Q: The target is the medium/long-chain acyl-CoA thioesterase YigI from Pseudomonadota: MVRASFAKQGMLQAIGARLVSIEPGQCRIDLPYSDAVSQQQGFFHGGAIGAIGDVAAGYAAYSLMPQGSEVLTVEYKINLVKAARPPLLLAEAQVLRAGRTLTVCRSEVFRVEGSDRELCAVLQATMMRVEPAVR

The starting binder is a nanobody, numbered sequentially along its chain: EVQLVESGGGLVQPGGSLRLSCAASGSISDFIYTAWYRQAPGKGRELVAGIVNQDITKYADSVKGRFTISRDNAKNTLYLQMNSLRPEDTAVYYCAFHRGWSEEVGAFDYWGQGTLVTVSS

Folding the sequences together gives this model.
Amino acid sequence: MVRASFAKQGMLQAIGARLVSIEPGQCRIDLPYSDAVSQQQGFFHGGAIGAIGDVAAGYAAYSLMPQGSEVLTVEYKINLVKAARPPLLLAEAQVLRAGRTLTVCRSEVFRVEGSDRELCAVLQATMMRVEPAVR
Amino acid sequence: EVQLVESGGGLVQPGGSLRLSCAASGSISDFIYTAWYRQAPGKGRELVAGIVNQDITKYADSVKGRFTISRDNAKNTLYLQMNSLRPEDTAVYYCAFHRGWSEEVGAFDYWGQGTLVTVSS
Repeated sequence: MVRASFAKQGMLQAIGARLVSIEPGQCRIDLPYSDAVSQQQGFFHGGAIGAIGDVAAGYAAYSLMPQGSEVLTVEYKINLVKAARPPLLLAEAQVLRAGRTLTVCRSEVFRVEGSDRELCAVLQATMMRVEPAVR
Repeated sequence: EVQLVESGGGLVQPGGSLRLSCAASGSISDFIYTAWYRQAPGKGRELVAGIVNQDITKYADSVKGRFTISRDNAKNTLYLQMNSLRPEDTAVYYCAFHRGWSEEVGAFDYWGQGTLVTVSS
């Protein structure tokens, strides 16, 4: 189950990331600002932005895979297109193409305050299905 | 090729429950996205609920908490449990299957003929 799997993501738990939603081929993860994710100018660290974008893409891809599959990230490219300011980031990932072995996803990471949101990063990620471990 | 047959529709009072079934003539394990749509008189088809592999679901806002989609690959059947029915749920309900993941109506290759649900008060 995606929510149980997310709870075992030690890094995401440590930085306070939260699973907002999971839908067929889509996943949303948000990240409140804290000292754990800061960089020296008080913005979100680029590594934290990459982490939520990558994990959201992984779960978006996972949602479409056969039962028992696991997902590994093969690669992603990230463009950090705007400084990611407090208070909150939202990663929205969606599947672009689901193949038998490889799934291509896009994640967009937004800075969110109230009803306003600003695009801060765009990722294209390639996810690989690992064969079922049981049965 | 697969044929889909819906059943379980009927007349029910507000607050009542119905369980819709969509029986497939063959294996449904290769279909990634299986869904229920509905069409009220004078309106287009709208997504009610969808389910993909890993049992990840999506519901229309109007039915969240009241309807539950499930599928049983061993029985080649898709279900919709409808609780707390309201007059606005009155529609013809269709099951739809496709091997991709898009929820757009045009992406679905296979449709049932529909089953009428009437919620009258």

A: All structures and binding effects discussed here are computed predictions, not measurements.

Q: Up, down or flat: how does the V52T/R99K/S102E variant affect predicted binding?

A: Up, and it becomes the parent sequence. The starting nanobody has no reliably modelled binding position, while this variant has one. In CDR2, Thr52 rests against the target's Pro24 and Ser63 and hydrogen-bonds to the Ser63 backbone. Threonine is shaped like valine but adds a hydroxyl, which plausibly suits this spot. In CDR3, Lys99 makes no lasting contact and Glu102 only grazes the target's Arg100. The mutations arrive together, so none can be credited alone.

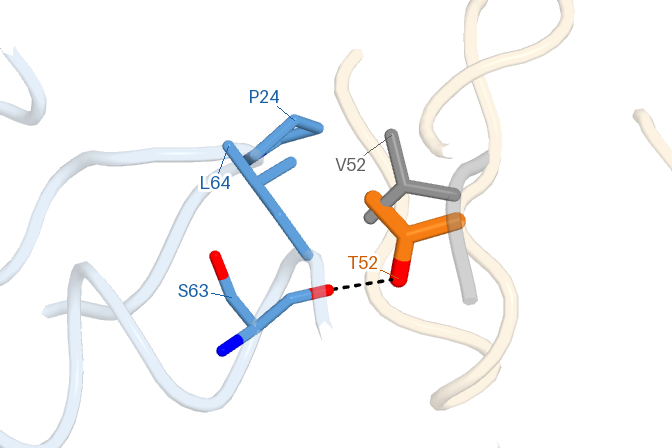
V52T beside the target's Pro24, Ser63 and Leu64, with the old side chain gray, the new one orange and target residues blue. Throughout, dashed lines are the polar contacts of just the one model drawn; the text goes by what most predictions agree on, which may be fewer bonds.

Q: Would Q54L be expected to make binding worse or better?

A: Much worse, so the parent sequence stays. Gln54, in CDR2, lies against the target's helical Tyr62 and Ser63, hydrogen-bonding to Tyr62 and to the backbone of Met65 and Pro66 in the following loop. With leucine, the nanobody has no dependable placement. A hydrocarbon side chain cannot make those hydrogen bonds, which probably explains the loss.

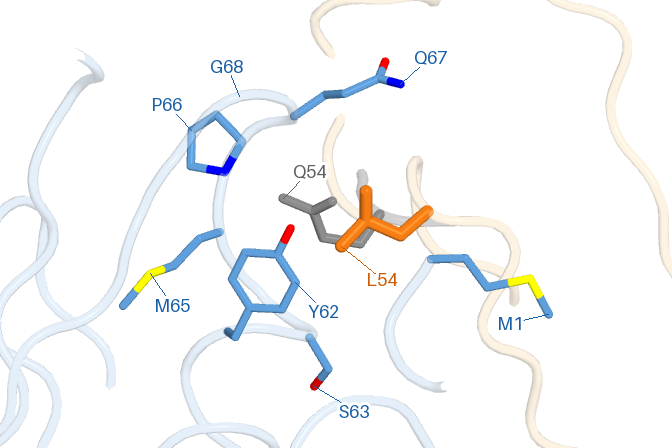
Q54L amid target residues including Tyr62, Ser63, Met65 and Pro66.

Q: Rate Q54N in the predictions: helps, hurts or neutral?

A: Neutral, and Gln54 is kept. Asparagine is a carbon shorter but retains the amide. It hydrogen-bonds to the backbone of the target's Tyr62 and Met65 and touches Ser63 and Gln67. The bond to Pro66 goes, yet the rearranged contacts seem to serve about as well.

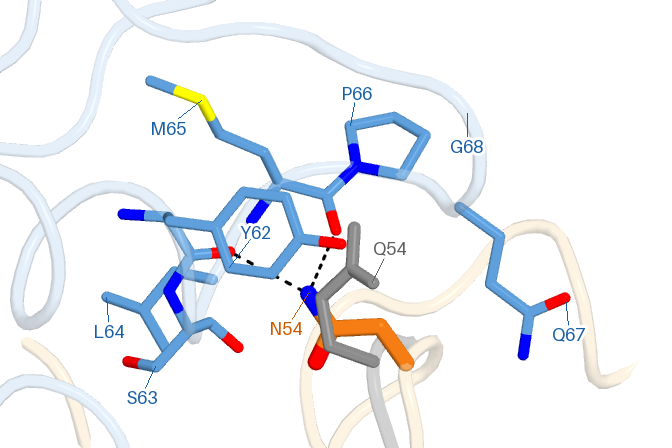
Q54N alongside the target stretch from Tyr62 to Gly68.

Q: Is Q54T a predicted gain-of-affinity mutation?

A: No, it reduces predicted affinity and is dropped. The binding position becomes uncertain. Threonine is polar, but short and branched, and its hydroxyl probably cannot bridge the target's Tyr62 and the Met65 backbone. Taken together, the variants at position 54 suggest a need for an amide, beyond polarity alone.

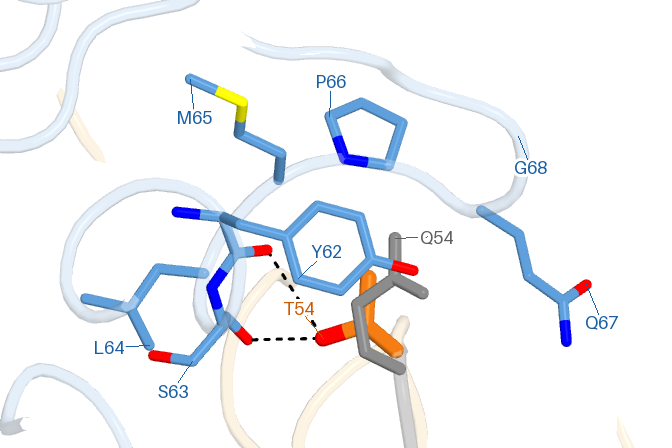
Q54T with the target's Tyr62 through Gly68.

Q: Does D55N send computed binding up, down or leave it flat?

A: Flat, so the parent sequence is unchanged. Asp55 of CDR2 only brushes the target's Gln67, and asparagine does the same. The negative charge appears to matter little at this edge of the interface.

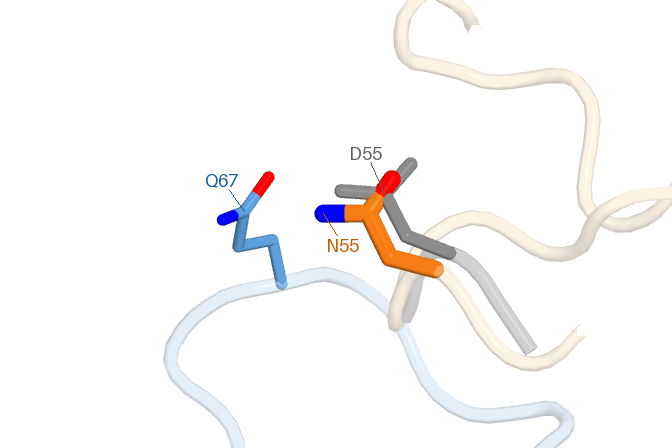
D55N near the target's Gln67.

Q: Would I56L make the modelled binding worse or better?

A: Worse, and Ile56 stays. This CDR2 residue nestles among the target's Ile22, Glu23, Pro24 and Ser63, between the end of a strand and the helix. With leucine, the complex is no longer predicted with confidence. Both side chains are hydrophobic and equal in size, but isoleucine branches nearer the backbone, so shape probably matters here.

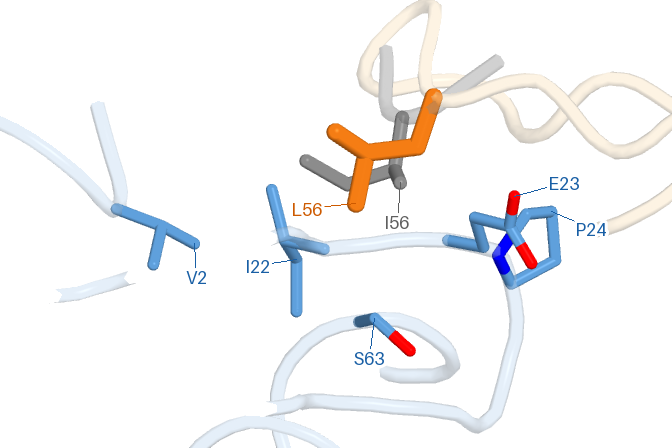
I56L among the target's Val2, Ile22, Glu23, Pro24 and Ser63.

Q: Is N53R predicted to help, hurt or be neutral?

A: It helps greatly and enters the parent sequence. Asn53, in CDR2, engages the target only through a hydrogen bond from its own backbone to Gln67. Arginine keeps that bond, lies along the target's Met65 and Pro66, and hydrogen-bonds to the Leu64 backbone. Its long side chain seems well suited to covering the loop while reaching the helix end with its polar tip. Elsewhere in the nanobody, Asp55 gains a hydrogen bond to Gln67, while Ile32 loses touch with Leu64.

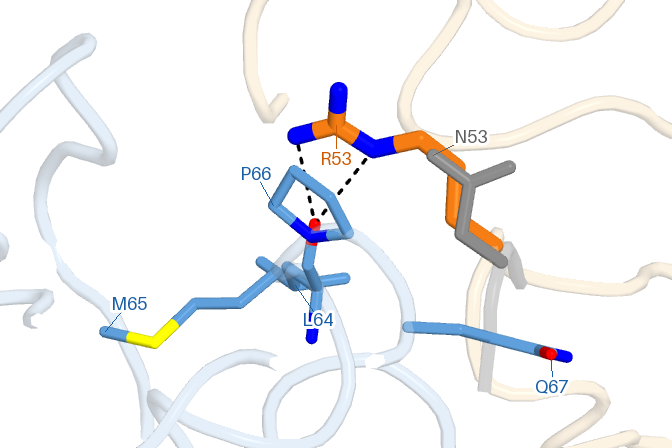
N53R next to the target's Leu64, Met65, Pro66 and Gln67.

Q: Does E103K bring a gain in predicted affinity?

A: No, it is about unchanged, and Glu103 remains. This CDR3 glutamate has no persistent target contact, and lysine just skims the target's Arg97. The nanobody's Ile32 regains Leu64 and its Val105 meets the target's Val95, without a net benefit. Charge reversal is probably tolerated because the side chain is so little engaged.

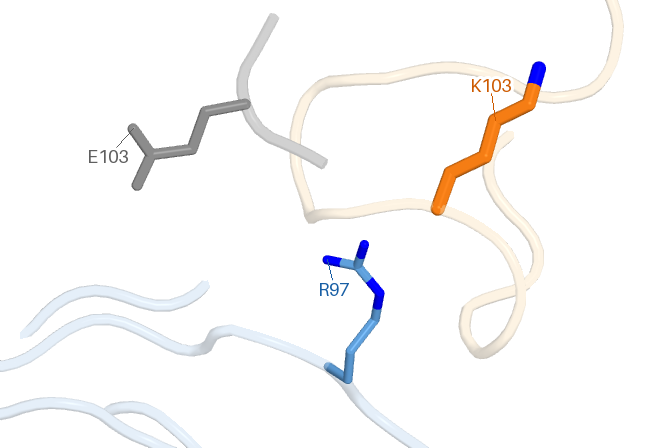
E103K near the target's Arg97, with the old binder laid onto the new pose.

Q: Up, down or flat for predicted binding with T52Y?

A: Sharply down, so it is discarded. In the parent sequence, Thr52 fits against the target's Pro24, Ser63 and Leu64 and hydrogen-bonds to the Ser63 backbone. Tyrosine leaves the nanobody without a credible placement. It also has a hydroxyl, but at the far end of a ring that is probably too large for this space.

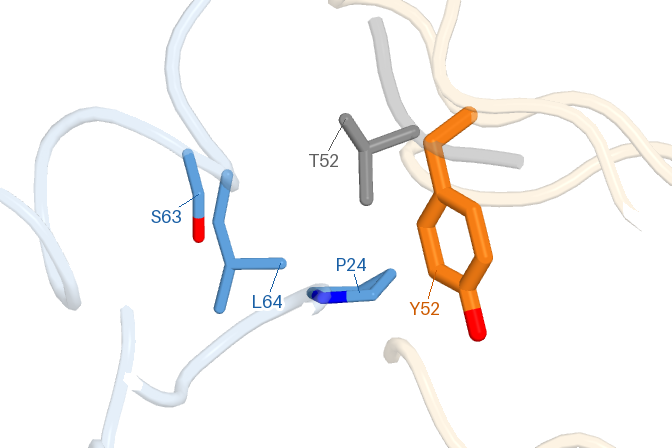
T52Y facing the target's Pro24, Ser63 and Leu64.

Q: Would D55L be expected to leave the binder worse off or better?

A: Neither, and Asp55 is retained. Leucine replaces the hydrogen bond to the target's Gln67 with simple packing against it. Other nanobody contacts shuffle: Ile32 reaches Leu64 as Thr52 leaves it, Arg53 loses its backbone bond to Gln67, and Gln54 shifts its Tyr62 bond to that residue's backbone. Position 55 appears to accept charged, polar and hydrophobic residues alike.

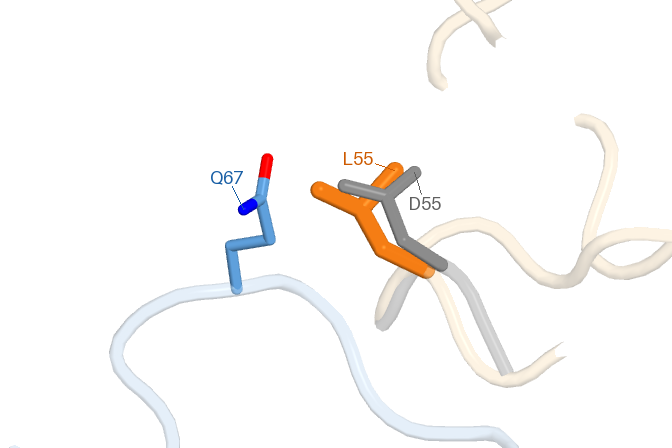
D55L beside the target's Gln67.

Q: How does I56K rate in the models: helpful, harmful or neutral?

A: Very harmful, so the parent sequence stands. Isoleucine's fit against the target's Ile22, Glu23, Pro24 and Ser63 gives way to an unresolved binding position. Although Glu23 might seem a partner for lysine, a flexible, charged side chain probably fills this site poorly. That agrees with the shape preference suggested by leucine.

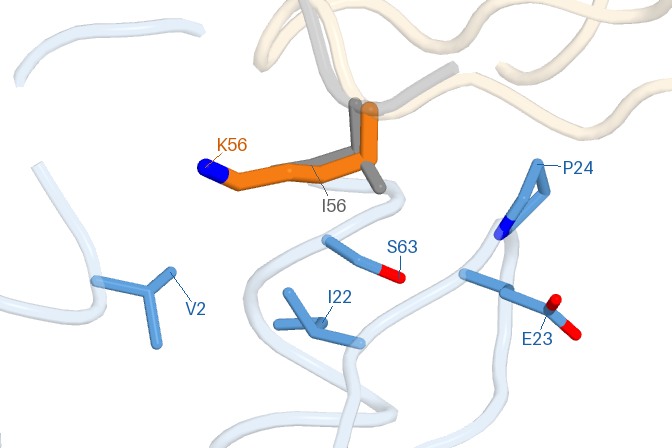
I56K with the target's Val2, Ile22, Glu23, Pro24 and Ser63.

Q: Is T52I/R53N/G106N a gain-of-affinity combination in the predictions?

A: No, predicted affinity falls steeply and none of the mutations is kept. No trustworthy complex emerges. Isoleucine lacks the hydroxyl for Thr52's bond to the target's Ser63 backbone, and Asn53 undoes the arginine that reaches Leu64, Met65 and Pro66. Gly106, in CDR3, has no regular target contact to lose. The reversal at 53 probably contributes, given the earlier result, but the effects cannot be separated.

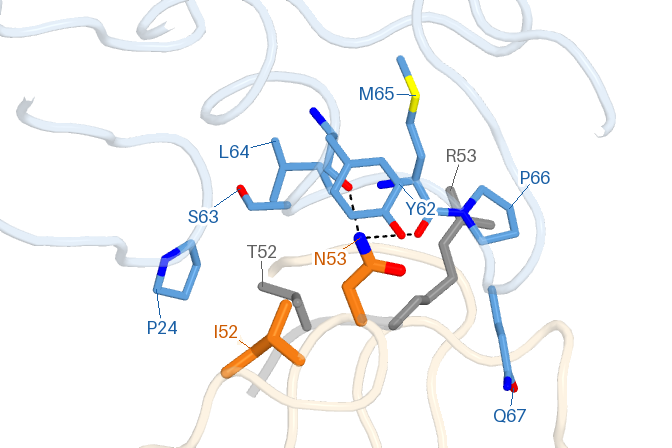
R53N and T52I near the target's Pro24 and Tyr62 through Gln67.

Q: With T52H, is computed binding up, down or flat?

A: Far down, and Thr52 stays. Again the nanobody cannot be placed reliably. Histidine can form hydrogen bonds, but its ring probably crowds the target's Pro24, Ser63 and Leu64, where threonine sits neatly. Like tyrosine, it suggests that this position needs a small side chain.

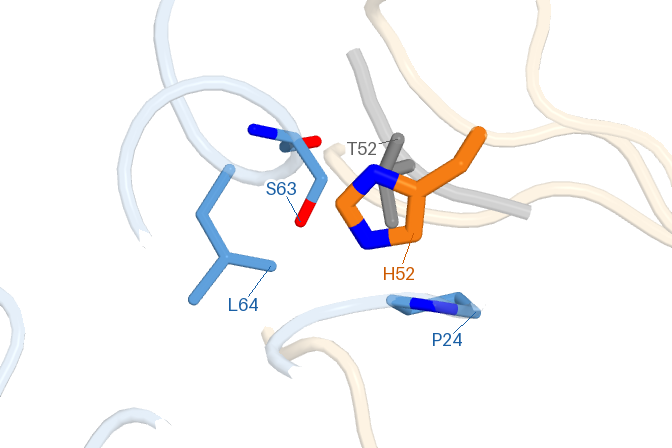
T52H by the target's Pro24, Ser63 and Leu64.

Q: Would H98R make predicted binding worse or better?

A: Better, and it joins the parent sequence. Neither histidine nor arginine at this CDR3 position holds a contact with the target, so direct interactions do not explain the gain. Elsewhere, the nanobody's Ile32 returns to the target's Leu64, and Glu103 forms a backbone-to-backbone hydrogen bond with Leu96 in a target strand. Arginine may act indirectly by shaping the binding loops.

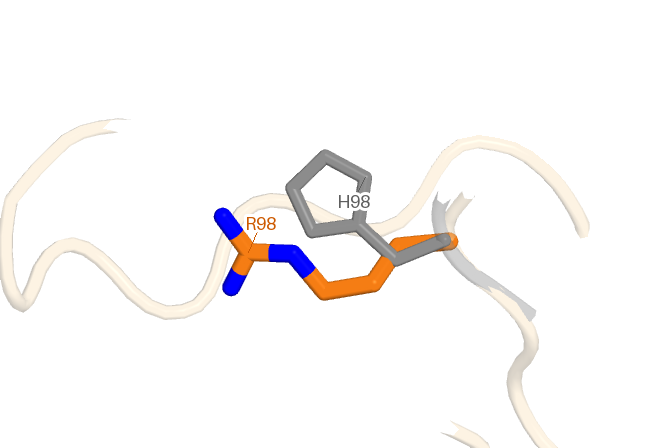
H98R, with no target residue close enough to be drawn.

Q: Rate Y33H/K58Y/E103D as modelled: helps, hurts or neutral?

A: It hurts badly and is not carried forward. In the parent sequence, Tyr33 of CDR1 leans on the target's Pro24. Lys58 of CDR2 touches Glu23 and Pro24 and forms a salt bridge with Glu23, while Glu103 lies against Leu96 and pairs with its backbone. The variant has no convincing binding position. A smaller ring at 33, the lost charge at 58 and a shorter side chain at 103 could each contribute, but none is tested alone.

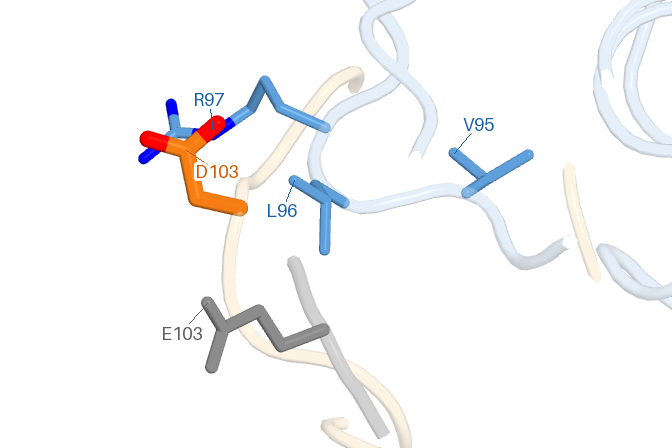
E103D near the target's Val95, Leu96 and Arg97, with the variant laid onto the earlier design's pose.

Q: Which design comes out best overall?

A: The one carrying V52T/N53R/H98R/R99K/S102E. It is predicted to bind far better than the start, with a confidently modelled interface.

Its sequence is: EVQLVESGGGLVQPGGSLRLSCAASGSISDFIYTAWYRQAPGKGRELVAGITRQDITKYADSVKGRFTISRDNAKNTLYLQMNSLRPEDTAVYYCAFRKGWEEEVGAFDYWGQGTLVTVSS

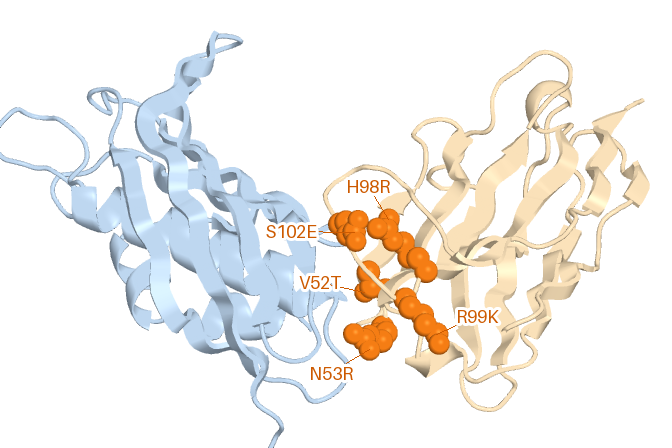
The whole final complex, with the target pale blue, the binder pale orange and side chains that differ from the start as orange spheres.

Q: What does this target want from a binder?

A: The predictions favor a CDR2 fitted closely to the target's Ile22 to Pro24 and Tyr62 to Gln67, with several hydrogen bonds directed at exposed backbone. On the nanobody, that means a small threonine at 52, a long arginine at 53, an amide at 54 and isoleucine at 56. Position 55 is permissive.

Around that core, Ile32 covers the target's Leu64, Tyr33 meets Pro24, and Lys58 pairs with Glu23. In CDR3, Trp101 touches Pro24, Leu64 and Val95 and hydrogen-bonds to the backbone of Val95 and Ala98, while Glu103 pairs with the Leu96 backbone. These roles rest mainly on the modelled contacts. Arg98 is favored too, apparently indirectly.

The predictions argue against rings at 52, returning to asparagine at 53, leucine or threonine at 54, leucine or lysine at 56, and the combined Y33H/K58Y/E103D change.